# Fitting a minibinder to the loops of QueE

How does a rigid bundle of helices grip a surface made largely of loops? This site on 7-carboxy-7-deazaguanine synthase (QueE) from Hyperthermus butylicus mixes greasy leucines and prolines with charged side chains and exposed backbone. A binder has to cover the hydrophobic patches without leaving polar groups buried and unpaired.

The target sequence: MSRSARRKTSALNTVLRVVEVFASIQGEGPFTGTYSVFVRLAGCNLRCPFCDTRYAWSLEAGKPLGVEELVEEIARYEPSLVVITGGEPLLQRHPLNSLVEGLESLGLRVQLETNGILPAPARDEQLWRVYHVVSPKDVPVRVPGAKLHPSWVDYARATGRAWFKFLVANEQHVREVAEYVAKLGIPRSRVYIMPLTPEKLDMKELLELHSRIASLAVKWRLNFSPRLHLLVQLP

The starting minibinder, 84 residues long: SPEDVIREIDETLAKVWELTAKALEAARRGNLEEAARYLREALELMRKAAELARRIGHEELEREIREWIELIERLIEIIREQRE

Predicted structure:
Amino acid sequence: MSRSARRKTSALNTVLRVVEVFASIQGEGPFTGTYSVFVRLAGCNLRCPFCDTRYAWSLEAGKPLGVEELVEEIARYEPSLVVITGGEPLLQRHPLNSLVEGLESLGLRVQLETNGILPAPARDEQLWRVYHVVSPKDVPVRVPGAKLHPSWVDYARATGRAWFKFLVANEQHVREVAEYVAKLGIPRSRVYIMPLTPEKLDMKELLELHSRIASLAVKWRLNFSPRLHLLVQLP
Amino acid sequence: SPEDVIREIDETLAKVWELTAKALEAARRGNLEEAARYLREALELMRKAAELARRIGHEELEREIREWIELIERLIEIIREQRE
Repeated sequence: MSRSARRKTSALNTVLRVVEVFASIQGEGPFTGTYSVFVRLAGCNLRCPFCDTRYAWSLEAGKPLGVEELVEEIARYEPSLVVITGGEPLLQRHPLNSLVEGLESLGLRVQLETNGILPAPARDEQLWRVYHVVSPKDVPVRVPGAKLHPSWVDYARATGRAWFKFLVANEQHVREVAEYVAKLGIPRSRVYIMPLTPEKLDMKELLELHSRIASLAVKWRLNFSPRLHLLVQLP
Repeated sequence: SPEDVIREIDETLAKVWELTAKALEAARRGNLEEAARYLREALELMRKAAELARRIGHEELEREIREWIELIERLIEIIREQRE
């Protein structure tokens, strides 16, 4: 194998298709409020009707970027948290593990966002040690093709590093989520309900929806997630 | 009925992603030929789903499935390039 051919093969193992990298605040889930760098990976195995990042659905939406270069770019932001999101980041699982290794070697804390269709990390993966926010799409509004992989519940129990987040619009949705997580044995302490925000809400309507869903979270003894970045008008 | 066909498509899509998961695990373990075999099976199922969507005239679903066909084809190319 020529030196040029070896370089090509190595680059495929260390290259990610990246849509965007930017600094903002983590607006959702257990790390809400944290100064974060977001890394949006291309490609998704779902077409959720309520997705607000449809531009990341195609693998071709991402530019090829070397993992080492990406680690350096991320580090320059001096983030308190690196949020890996997408599309569905686990479609690029192999180079994603390399990215996580690089970020952890610099002491950077990492959180992955996933729809949970692909399996939870294995113990020998770098992804085993990062935090995960899993957003199943088979309840309350079923998205075609969605099916939470059962390994995520086992992973959450074994490590304490996974939480489950559900978009809800009303109490019927919350009831369906409560039944779903009870059936799967997901403890309430690991469950977040979050407002399903239509694209056309003004700020007053957005606040009213947050208030309603927060009240339902208290009623049903579930954690509440805001969409804080929308409330404060950040990306 | 169109609803029965959509349900069949939904089940087929879930199976496609299960096969994709097996392929990614096989590739992680260095079993690139096995990974390619899982992806080819996923591709065949996805083509069936596309035909089902076309038959009921569900244009948006058919378009989404064709995008996923391209995704799976790209994954197969990535696996092939790794084997060199």

All structures and outcomes here come from comparing computed models of the interface, and none is measured. Each variant is built on the best design so far, called the reference, and judged against it. Mutations are always in the binder.

## 1. E67W and W68Y

True or false: this helix 3 variant binds less tightly than the starting design? True, it is predicted to bind less tightly, so the start remains the reference.

Binder E67 forms a salt bridge with target R47, which tryptophan gives up to lie against target C44 and W57. At position 68, tyrosine shifts a hydrogen bond from the target backbone at C44 to that at R47. The lost charge pair is a plausible cost, though the mutations are not separated.

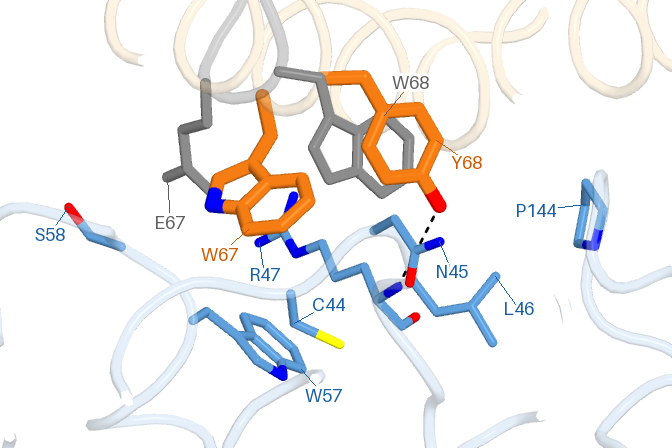
E67W and W68Y, with old side chains in gray, new ones in orange, and target residues including C44, R47 and W57 in blue. Here and below, any dashes link polar atoms that lie close in one sampled model; the description keeps to bonds found in a majority of the models.

## 2. W68Y and L75Y

Does W68Y improve affinity when paired with L75Y, also in helix 3? Yes, predicted affinity improves, and this becomes the reference.

Y68 covers target N45, L46 and R47 and again bonds to the R47 backbone. Where L75 only grazes target L91, tyrosine offers a hydrogen bond to its backbone. Binder E67 now also rests against target R47, and binder L61 meets target P144. Neither mutation can claim the gain alone, but E67W now looks the likelier culprit in variant 1.

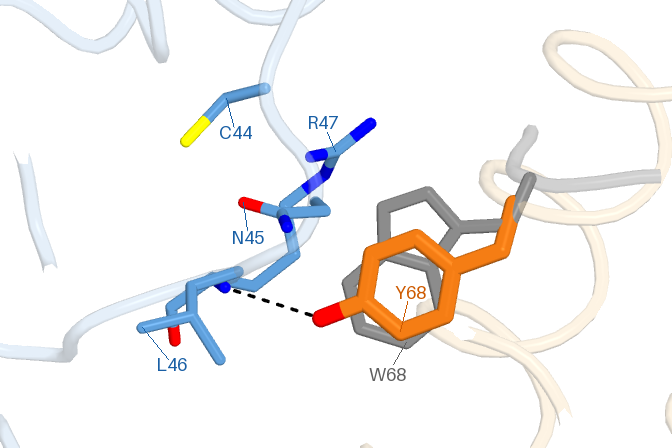
W68Y beside target C44, N45, L46 and R47.

## 3. L13T and W17L

Do L13T and W17L, in helix 1, favor or disfavor binding? They strongly disfavor it in the prediction, and both are discarded.

In the reference, L13 sits on target P144 and G145, while W17 lies against target N45 and I117 and hydrogen-bonds to the N45 backbone. The variant cannot be placed reliably, so its contacts are unknown. Threonine is less hydrophobic than leucine, and leucine lacks tryptophan's broad ring and NH donor, so the pair probably removes an anchor.

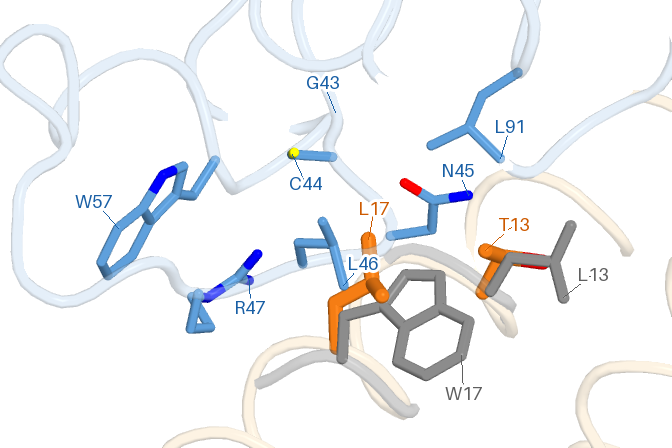
L13T and W17L near target N45, R47 and W57, with the old binder laid onto the new pose.

## 4. A21V and Y75L

Do A21V and Y75L make the binder hold on better? No, modelled binding is far worse, and the reference stands.

A21, in helix 1, nestles against target P119, and valine reaches target L118 as well. Leucine at 75 loses the backbone hydrogen bond and only brushes target L59 and L91. Either that loss or crowding by the branched valine could be responsible.

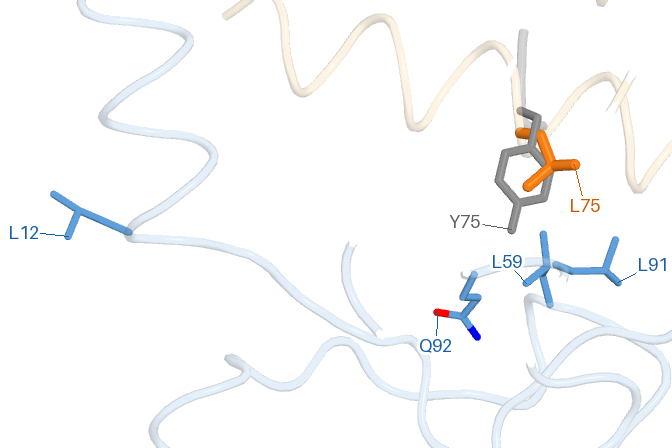
Y75L near target L12, L59, L91 and Q92.

## 5. L71M and Y75L

True or false: L71M with Y75L leaves binding essentially unchanged? False, though narrowly: predicted binding improves slightly. The new reference carries Y68 and M71, with leucine restored at 75.

In helix 3, L71 contacts target L59 and L91, whereas the longer, flexible methionine reaches C44 and N45 while keeping L91. Binder L75 leans on target L59. The Y75 hydrogen bond is dispensable here, which casts suspicion on valine in variant 4.

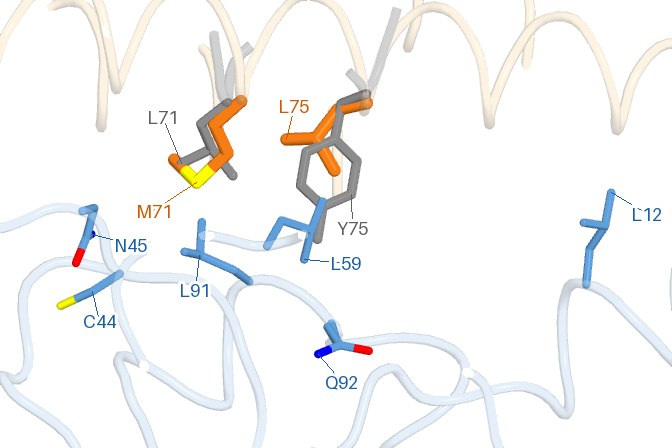
L71M and Y75L among target C44, N45, L59 and L91.

## 6. A36E

What happens to affinity when A36E enters helix 2? Computed affinity holds steady, and the mutation is not kept.

Neither alanine nor glutamate makes a lasting target contact here. A salt bridge appears elsewhere, between binder E18 and target K147, without evident benefit.

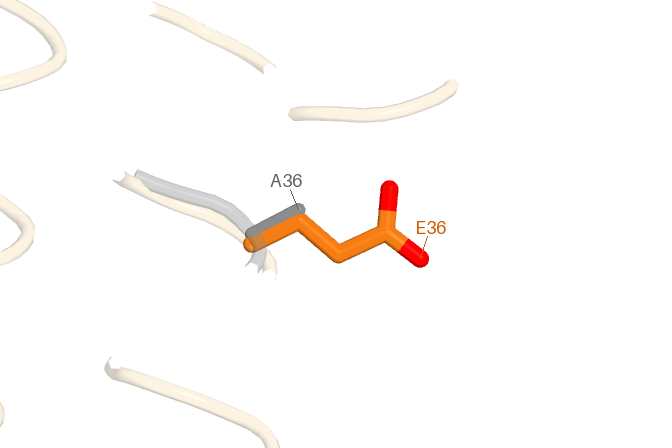
A36E, with no target residue close enough to draw.

## 7. A21S and M71L

True or false: A21S with M71L weakens binding? False, predicted binding is roughly equal, and the reference stays.

Serine contacts target P119 just as alanine does, and leucine at 71 returns to target L59 and L91. Set beside valine, serine suggests that small size matters more than polarity at position 21.

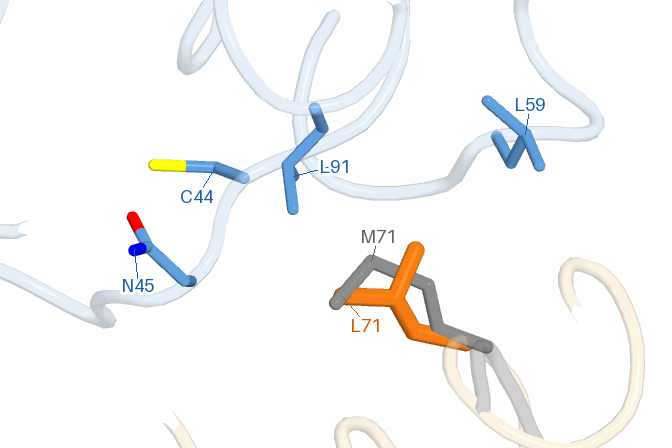
M71L with target C44, N45, L59 and L91.

## 8. L24Y and M71L

Can L24Y with M71L improve affinity? No, predicted affinity drops, so neither is retained.

L24, in helix 1, lightly touches target L90, L91 and L118. Tyrosine lies against target R93 instead, and binder W17 loses its hydrogen bond to the target N45 backbone. L71 makes the same contacts as in variant 7, so the likelier problem is the bulky ring unsettling helix 1.

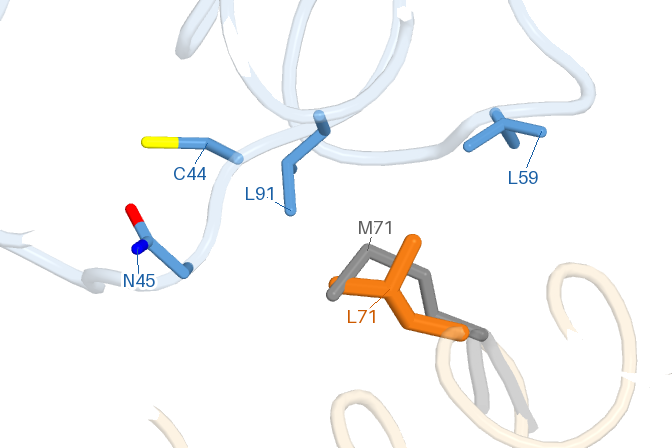
M71L beside target C44, N45, L59 and L91.

## 9. M71L and E81L

Is binding helped or hindered by M71L with E81L? Neither, according to the model, and the reference is unchanged.

Near the end of helix 3, E81 has no stable target partner, while leucine finds target L12. L71 again meets target L59 and L91, binder R74 touches target E60, and binder Q82 hydrogen-bonds to target N13. These added contacts bring no net gain.

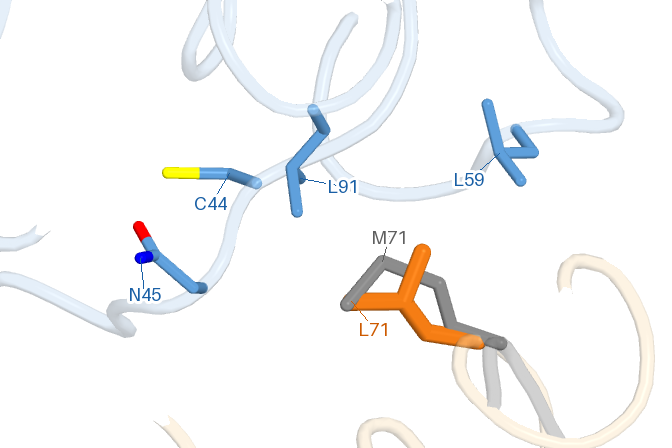
M71L near target C44, N45, L59 and L91.

## 10. M71L and I78M

Does M71L with I78M give a tighter complex? No, expected binding stays about the same, and the variant is set aside.

In helix 3, I78 skims target L12, and methionine merely skims target R17 and L59. L71 resumes its usual contacts, and binder R74 again meets target E60. Trading one glancing touch for another seems to matter little.

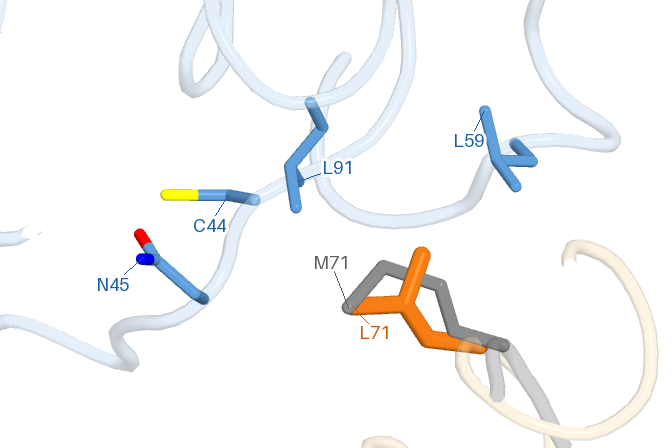
M71L among target C44, N45, L59 and L91.

## 11. T20V, A27E and M71L

True or false: T20V, A27E and M71L together change binding very little? False, predicted binding improves, and all three enter the reference.

In helix 1, A27 has no consistent contact, but glutamate reaches target H94, a reasonable polar partner for an acid. Valine at 20 grazes target L91 as threonine does, although replacing a hydroxyl with a methyl may suit that greasy neighbor. L71, back on target L59 and L91, has appeared in several neutral variants, so the gain probably comes from one or both helix 1 mutations.

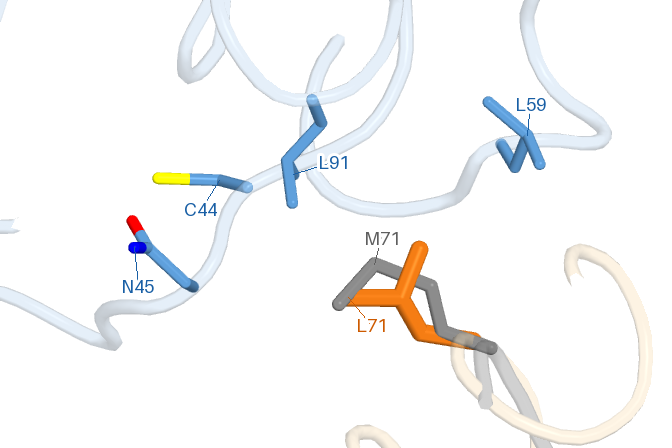
M71L alongside target C44, N45, L59 and L91.

## 12. V20T, E27A and E64M

What becomes of affinity with V20T, E27A and E64M? Computed affinity falls, and the reference holds.

T20 still grazes target L91, but alanine at 27 scarcely reaches target H94, and binder L24 loses its hold on target L118. In helix 3, methionine keeps E64's contact with target R47 and adds P144. Undoing the helix 1 pair may explain the drop, as may removing an acid beside an arginine.

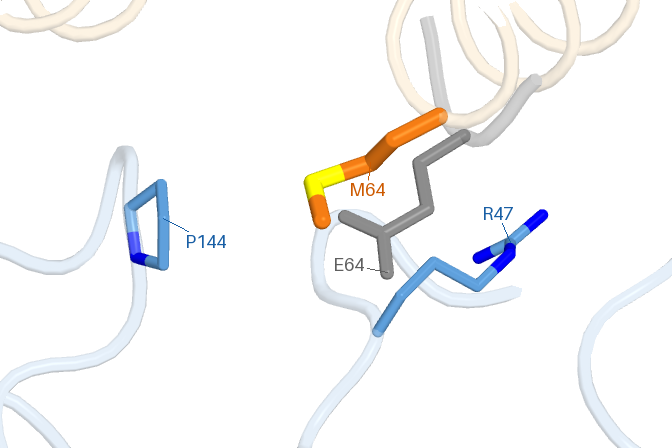
E64M near target R47 and P144.

## 13. E27Q, A36E and L39Q

True or false: E27Q, A36E and L39Q loosen binding? False, modelled binding is about equal, and none is adopted.

Glutamine at 27 loses the contact with target H94, while helix 2 positions 36 and 39 have no steady target partner before or after. Binder Q82 gains a hydrogen bond to target N13. Either something compensates, or the H94 contact matters less than variant 11 might suggest.

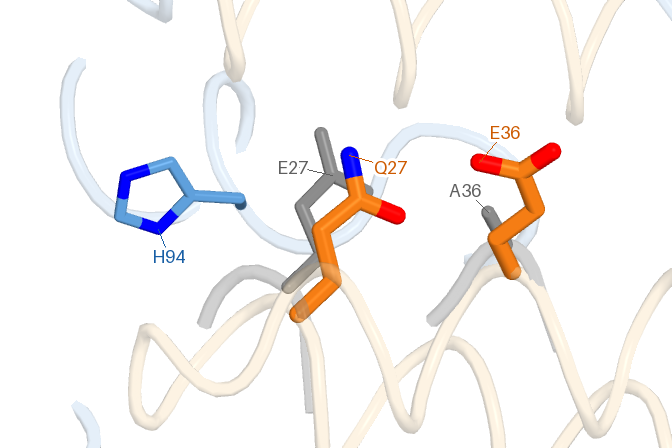
E27Q and A36E, shown with target H94.

## 14. V20T, E27A and Q82L

Would V20T, E27A and Q82L improve affinity? No, predicted affinity drops sharply, and the reference is kept.

Position 20 shifts its light touch from target L91 to L118, position 27 leaves target H94, and binder R28 loses its salt bridge with target E125. At the end of helix 3, Q82 brushes target H94, whereas leucine settles on target L12. Both variants that undo the helix 1 pair suffer, but the contacts do not clearly explain why this one suffers more.

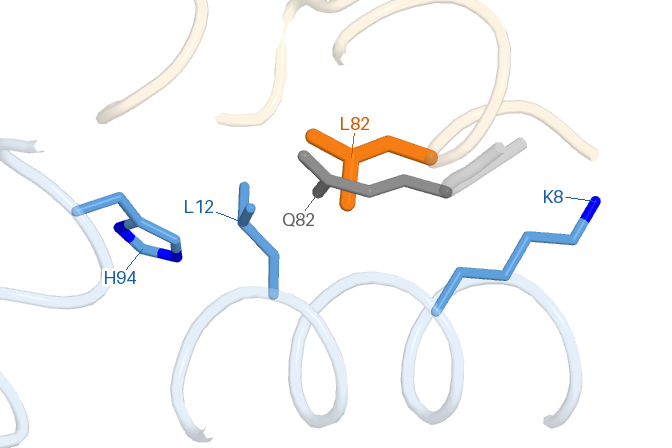
Q82L near target K8, L12 and H94.

## What this target wants

The best design is variant 11, which differs from the start by T20V, A27E and W68Y. It is predicted to bind far better than the start, with a confidently modelled interface.

Its sequence: SPEDVIREIDETLAKVWELVAKALEAERRGNLEEAARYLREALELMRKAAELARRIGHEELEREIREYIELIERLIEIIREQRE

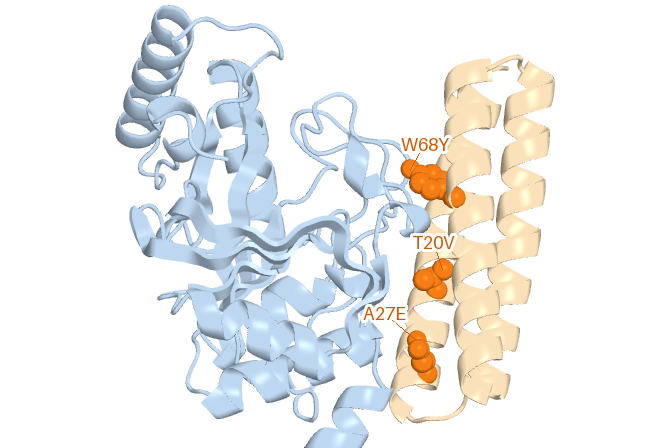
The whole final complex, with the target in pale blue, the binder in pale orange, and the side chains from T20V, A27E and W68Y as orange spheres.

The predictions favor an interface carried by helices 1 and 3, with aromatic side chains that both cover the target's N45 to R47 loop and hydrogen-bond to its backbone, as W17 and Y68 do. Around them go hydrophobic residues: L13 on target P144, L24 on target L91 and L118, and leucine or methionine at 71. Position 21 appears best kept small against target P119. V20 and E27 are favored together, although glutamine seems acceptable at 27.

Complementary charges complete the modelled fit. Binder D10 pairs with target R142, binder E67 with target R47, and binder R74 with target E60, while binder R28 and R29 engage the target's acidic patch at D124 and E125.

The predictions argue against replacing L13 and W17 together and, more tentatively because other mutations came along, against valine at 21, tyrosine at 24 and tryptophan at 67. The mutations tried in helix 2, and added hydrophobic contacts near the end of helix 3, show no predicted benefit.